# Mutational analysis of a minibinder against a bacterial DUF5615 domain-containing protein

Target, a bacterial DUF5615 domain-containing protein (possibly a single domain of it): MIKFLADENFNNQIVRGILRQNPDIDLVRVQDVNLSGFDDPTVLDWAAKQERIVLTHDVATMITFAYQRIQVGLSMPGLFEVSRRVPVGLAIEEIILIAECSLEGEWEGQVRFLPLR

Starting minibinder, 73 residues: QLITKKEGGRIMLVLHPYWDNFSADTKIKIGRSIYKGLGLEKEKEKELMDEWEEKAKSPDFTYLDAARIIKKA

The site centres on a helical stretch of the target, where nonpolar Leu90, Leu97, Ile98 and Cys101 lie among acidic Glu93, Glu94 and Glu100. It extends to loop residues, including Leu103, Glu106 and Leu116, and to Arg112 on a strand. The starting binder meets this surface with Lys6, Arg10, Leu13 and His16 from helix 1, and Tyr63, Leu64, Ala67 and Arg68 from helix 4.

All structures and outcomes described here are computed predictions, with no laboratory measurement behind them. Each round mutates the best binder so far, called the incumbent, and compares the variant with it.

Round 1. The helix 1 mutation p.Leu13Met scores far below the starting design, which remains the incumbent. Binder Leu13 rests against target Ile98 and Cys101, whereas the methionine variant cannot be placed reliably on the target. Methionine is also hydrophobic, but longer, unbranched and more flexible, which suggests that this patch selects for shape as well as nonpolar character.

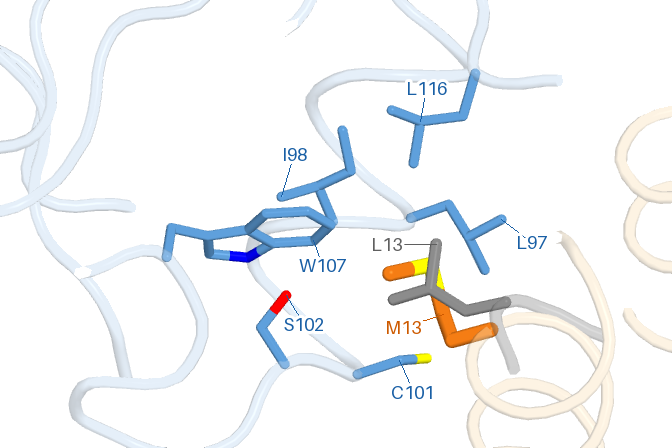
Binder p.Leu13Met, with the old side chain in gray, the new one in orange, and target residues including Ile98, Cys101 and Trp107 in blue. In every panel, a dashed line is a polar contact in that particular model; the text counts only contacts that most of the models share.

Round 2. Together, p.Ser33Glu in helix 2 and p.Ser58Asn in a loop score far above the incumbent, and both are carried forward. Neither position makes a persistent contact with the target before or after, so the contacts do not explain the gain. Glutamate generally suits a helix better than serine and might steady the binder's fold, but neither mutation can be credited separately.

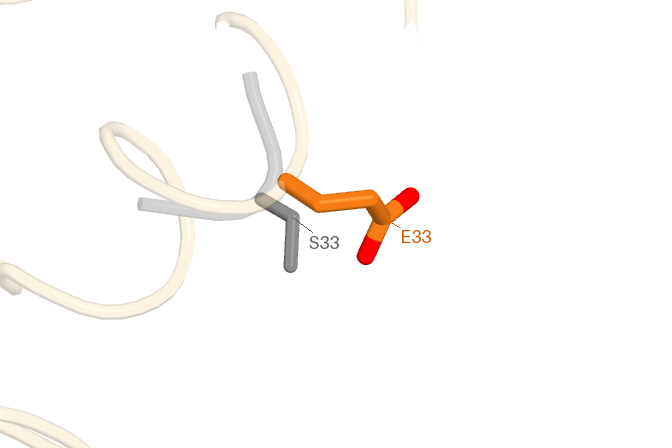
Binder p.Ser33Glu, with no target residue near enough to be drawn.

Round 3. With p.Ala67Ser in helix 4, the design scores far below the incumbent and is set aside. The methyl group of binder Ala67 lies against target Leu97, and with serine the predicted complex becomes uncertain. A plausible cost is that the added hydroxyl gives up water beside a leucine side chain that offers no hydrogen bond in return.

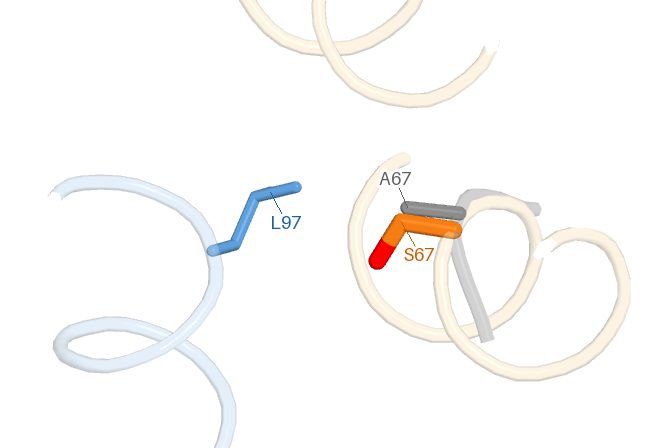
Binder p.Ala67Ser beside target Leu97.

Round 4. The helix 2 mutation p.Tyr35Phe scores above the incumbent and is retained. It removes a hydroxyl while preserving the aromatic ring. Neither side chain engages the target consistently, so any benefit is presumably indirect, perhaps through the binder's own packing.

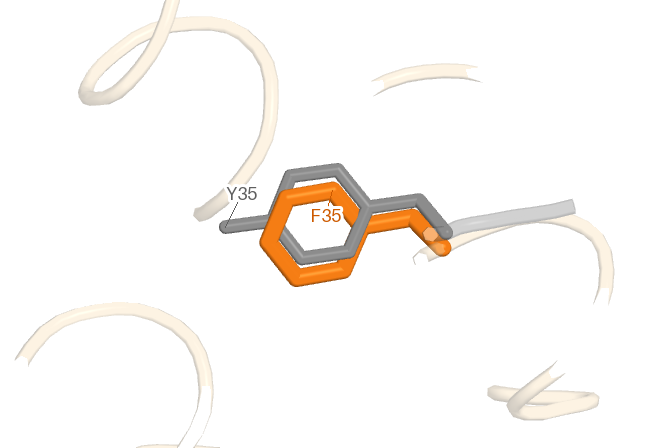
Binder p.Tyr35Phe, with no target residue within drawing distance.

Round 5. A variant combining p.Arg10Leu in helix 1 and p.Tyr63Glu in helix 4 scores far below the incumbent and is discarded. Binder Arg10 forms a salt bridge with target Glu106, hydrogen-bonds to the Cys101 backbone and lies along Cys101 and Leu103. Binder Tyr63 hydrogen-bonds to target Glu94 and contacts Leu97 and Leu116. The variant has no dependable binding geometry. Leucine cannot supply arginine's polar interactions, and glutamate would bring like charge toward target Glu94, so either mutation or both could be responsible.

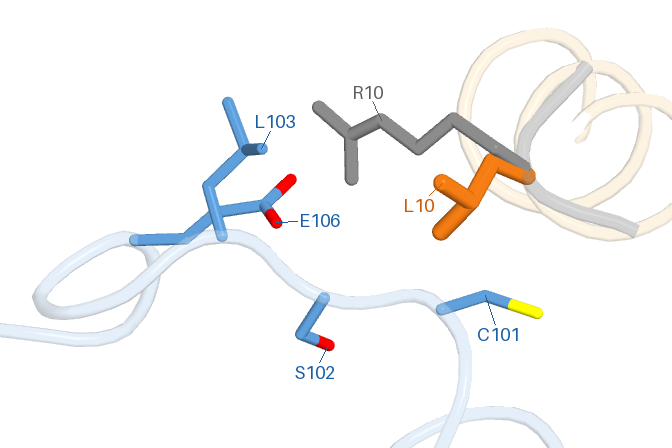
Binder p.Arg10Leu, overlaid on the earlier design's pose, near target Cys101, Leu103 and Glu106.

Round 6. The helix 1 pair p.Arg10Asp and p.Leu13Phe scores far below the incumbent, which stands. In the incumbent, binder Arg10 pairs with target Glu106, while binder Leu13 nestles among target Ile98, Cys101, Ser102 and Trp107. The variant's position on the target is unresolved. Aspartate may repel Glu106 and the phenyl ring may crowd the space that leucine fills, but this round cannot separate the effects.

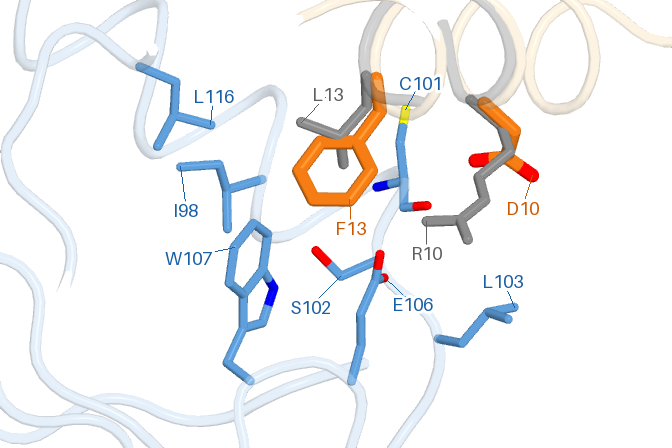
Binder p.Arg10Asp and p.Leu13Phe, superposed on the earlier design's pose, with target Ile98, Cys101, Glu106 and Trp107.

Round 7. Introducing p.Pro17Glu and p.Asn21Ser into helix 1 gives a design that scores about level with the incumbent, and neither is kept. Binder residue 17 only grazes target Arg117, whether as proline or glutamate, and residue 21 has no lasting target contact in either form. An acidic side chain near an arginine does not, in this case, produce a salt bridge.

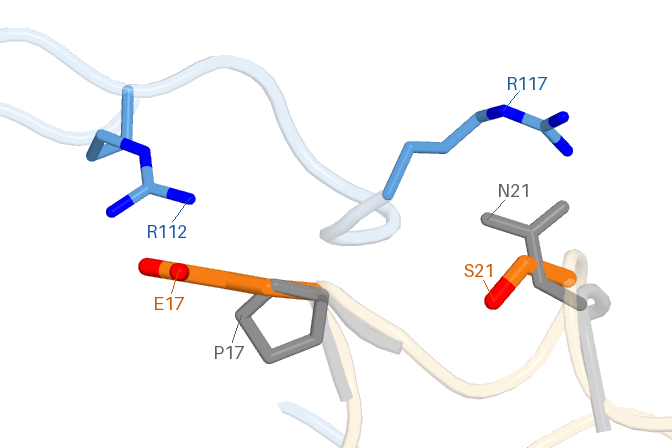
Binder p.Pro17Glu and p.Asn21Ser with target Arg112 and Arg117.

Round 8. The helix 4 mutation p.Lys71Trp scores far below the incumbent and is dropped. Binder Lys71 merely brushes target Ile96 and Glu100, yet the tryptophan variant yields no trustworthy complex. Such light contacts hardly explain so large a fall. The bulky indole may fit poorly at the rim, or the positive charge may be useful near this acidic surface.

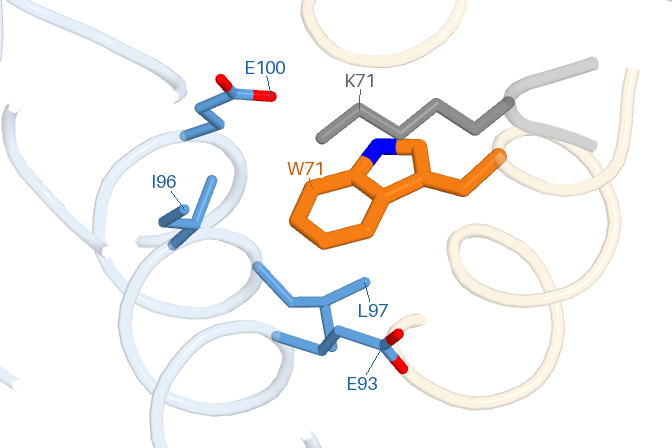
Binder p.Lys71Trp near target Glu93, Ile96, Leu97 and Glu100.

Round 9. On its own, p.Arg10Met scores far below the incumbent, which is unchanged. The variant lacks a well-defined placement on the target. Methionine could in principle mimic the aliphatic stem that arginine lays along target Cys101 and Leu103, but it can neither pair with Glu106 nor donate a hydrogen bond to the Cys101 backbone. This points to the guanidinium group as an important part of binder Arg10.

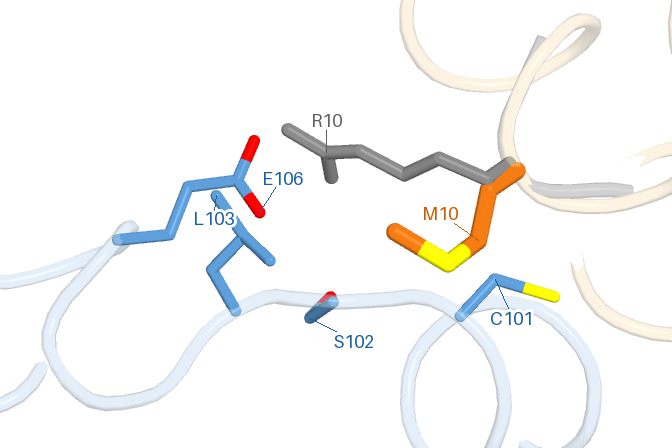
Binder p.Arg10Met, overlaid on the earlier design's pose, beside target Cys101, Ser102, Leu103 and Glu106.

Round 10. With p.Gly9Leu in helix 1, the design scores above the incumbent and replaces it. Binder Gly9 scarcely reaches target Leu97 and Cys101, whereas leucine packs against both. The gain plausibly comes from covering this nonpolar surface, helped by leucine's greater helix propensity. Some packing is lost elsewhere: binder Leu13 with target Trp107, binder Leu64 with target Glu93, and binder Ala67 with target Leu97. The new side chain appears to more than compensate.

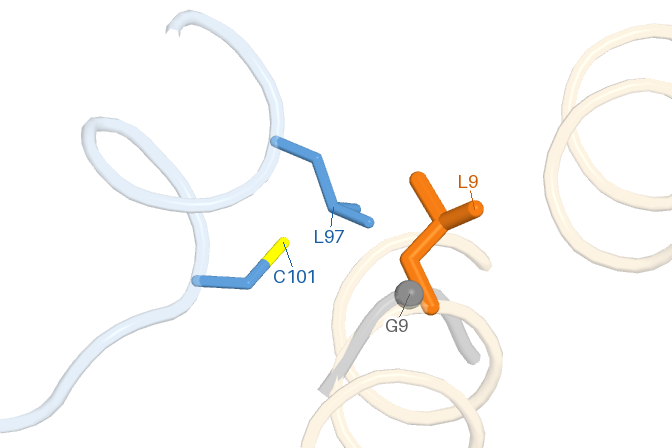
Binder p.Gly9Leu with target Leu97 and Cys101.

Round 11. The single mutation p.Tyr63Leu scores far below the incumbent and is not adopted. Binder Tyr63 hydrogen-bonds to target Glu94 and leans on Leu97 and Leu116, while leucine keeps only a glancing contact with Leu97. Binder Leu64 regains its contact with target Glu93 without rescuing the design. Hydrophobicity alone seems insufficient at position 63, where tyrosine offers both reach and a polar tip.

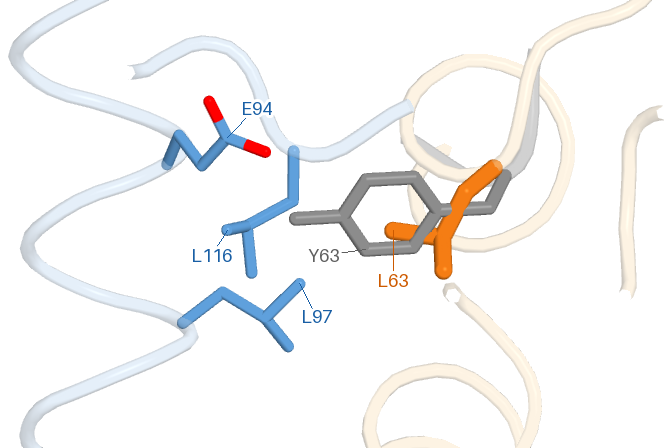
Binder p.Tyr63Leu with target Glu94, Leu97 and Leu116.

Round 12. At the next position of helix 4, p.Leu64Phe scores far below the incumbent, so leucine stays. Binder Leu64 contacts target Leu90 and Glu94. Phenylalanine keeps Glu94 but trades Leu90 for Glu93 and Leu97, and binder Leu13 again meets target Trp107. The added contacts bring no net benefit, possibly because the ring abandons a hydrophobic partner and sits against acidic side chains that favor water.

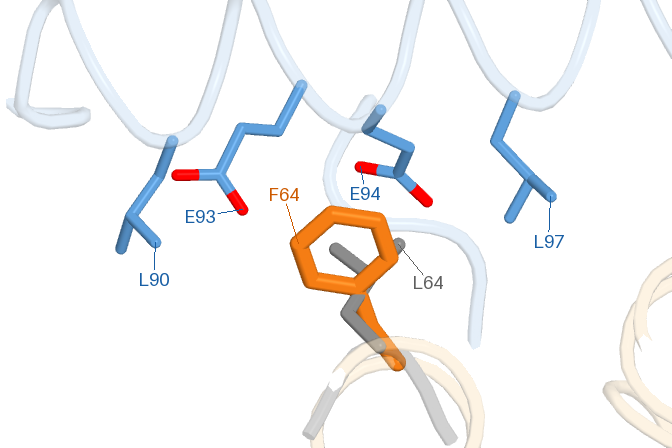
Binder p.Leu64Phe among target Leu90, Glu93, Glu94 and Leu97.

Round 13. Combining p.His16Leu in helix 1 with p.Tyr63Ala in helix 4 gives a variant that scores far below the incumbent and is rejected. Binder His16 hydrogen-bonds to target Arg112 and touches Leu116 and Arg117. Leucine instead lies against target Glu94 and Leu116, without the hydrogen bond, while binder Ala63 keeps none of tyrosine's contacts. New packing of binder Leu13 on target Leu97 and binder Leu64 on target Glu93 does not make up the difference. Given round 11, losing tyrosine may be enough to explain the result, leaving the cost of replacing His16 unknown.

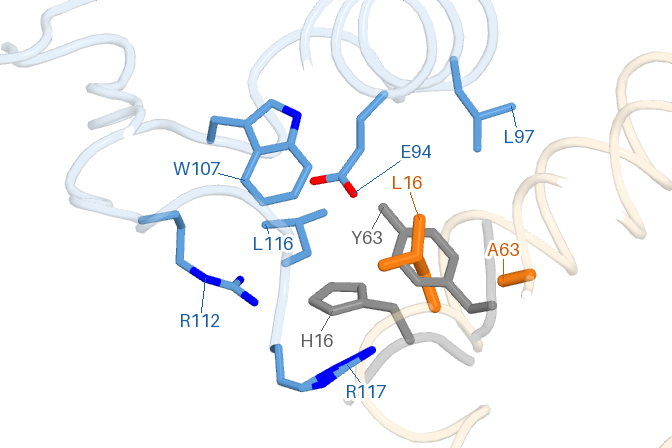
Binder p.His16Leu and p.Tyr63Ala with target Glu94, Leu97, Arg112, Leu116 and Arg117.

Round 14. The p.Arg10Phe variant scores far below the incumbent, and arginine is kept. No convincing arrangement of the two chains emerges. A phenyl ring offers nonpolar surface to target Cys101 and Leu103, but no partner for Glu106 or the Cys101 backbone. As with methionine, packing alone appears unable to replace arginine's polar interactions.

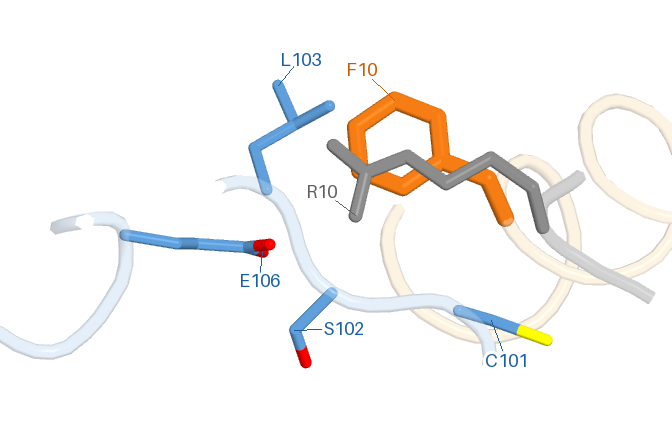
Binder p.Arg10Phe near target Cys101, Ser102, Leu103 and Glu106.

Round 15. Made together in helix 1, p.Lys6Ile and p.Leu13Gly score far below the incumbent and are not carried forward. Binder Lys6 hydrogen-bonds to the backbone of target Glu100, and binder Leu13 sits against target Ile98, Cys101 and Ser102. The variant cannot be positioned with confidence. Isoleucine lacks lysine's amino group, while glycine would vacate the hydrophobic patch and could loosen the helix. Their separate contributions are unresolved.

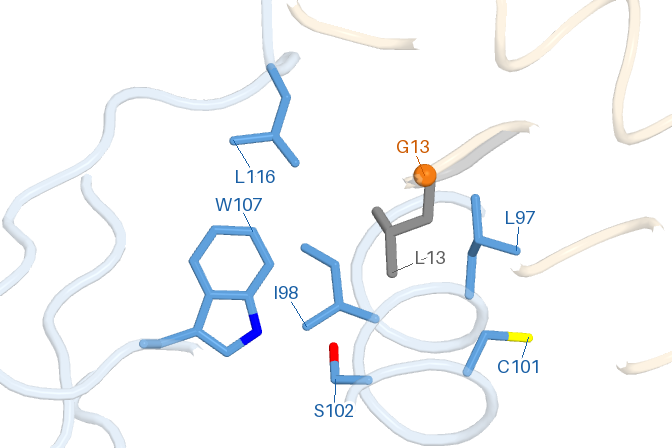
Binder p.Leu13Gly, superposed on the earlier design's pose, with target residues including Ile98, Cys101 and Ser102.

Round 16. The adjacent mutations p.Leu9Ile and p.Arg10Lys jointly score far below the incumbent, which holds its place. With the variant's binding mode uncertain, neither the packing of binder Leu9 on target Leu97 and Cys101 nor the Arg10 interactions can be assumed to survive. Isoleucine branches closer to the backbone than leucine, and lysine keeps arginine's charge but has less reach and hydrogen-bonding capacity. Either difference might matter, although both substitutions are conventionally conservative.

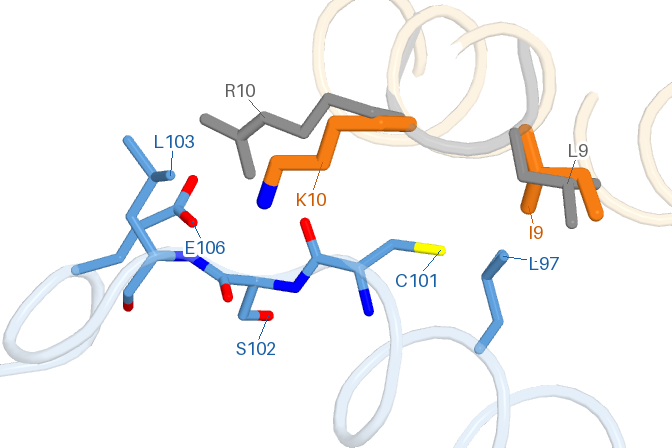
Binder p.Leu9Ile and p.Arg10Lys, overlaid on the earlier design's pose, with target Leu97, Cys101, Leu103 and Glu106.

Round 17. With p.Leu13Asn alone, the design scores far below the incumbent and is set aside. Binder Leu13 covers target Ile98, Cys101 and Ser102, whereas asparagine leaves the predicted interface in doubt. Asparagine has a broadly similar branched outline, but its amide is probably costly to bury here. Read with round 1, this suggests that position 13 needs both hydrophobicity and a suitable shape.

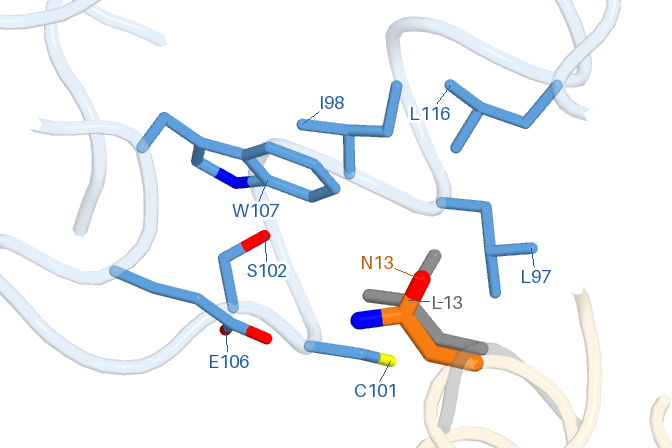
Binder p.Leu13Asn, superposed on the earlier design's pose, near target Ile98, Cys101, Ser102 and Trp107.

The best design overall is the incumbent established in round 10: QLITKKEGLRIMLVLHPYWDNFSADTKIKIGREIFKGLGLEKEKEKELMDEWEEKAKNPDFTYLDAARIIKKA

It carries p.Gly9Leu, p.Ser33Glu, p.Tyr35Phe and p.Ser58Asn, scores far above the starting design, and has a confidently predicted interface. Of the mutated residues, only Leu9 is in steady contact with the target.

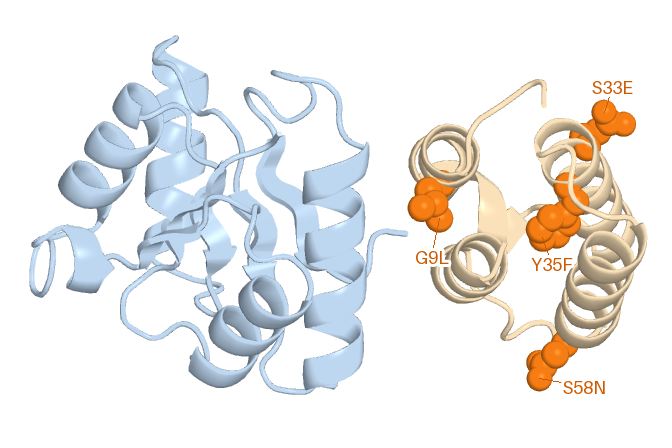
The whole final complex, with the target in pale blue, the binder in pale orange, and side chains that differ from the start as orange spheres.

Against this target, the predictions favor closely fitted nonpolar packing bordered by specific polar contacts. On binder helix 1, they favor leucine at position 9 over target Leu97 and Cys101, leucine at 13 against Ile98 and Cys101, and arginine at 10 reaching Glu106 and the Cys101 backbone. On helix 4, they favor tyrosine at 63, spanning target Glu94, Leu97 and Leu116, and leucine at 64 beside Leu90. Binder Lys6, His16 and Arg68 add modelled polar links to the target's Glu100 backbone, Arg112 and Glu93, respectively, although none is tested in isolation. Away from the interface, the predictions prefer binder Phe35 and the combination of Glu33 with Asn58, for reasons the contacts do not reveal.

The predictions disfavor hydrophobic replacements for binder Arg10, a shorter aliphatic residue in place of Tyr63, and the polar substitutes tried at Leu13 and Ala67. They also disfavor methionine at 13 and added aromatic bulk at 64 or 71. At the interface, extra hydrophobic surface is predicted to help where it covers nonpolar target residues that the binder had hardly reached, as at position 9.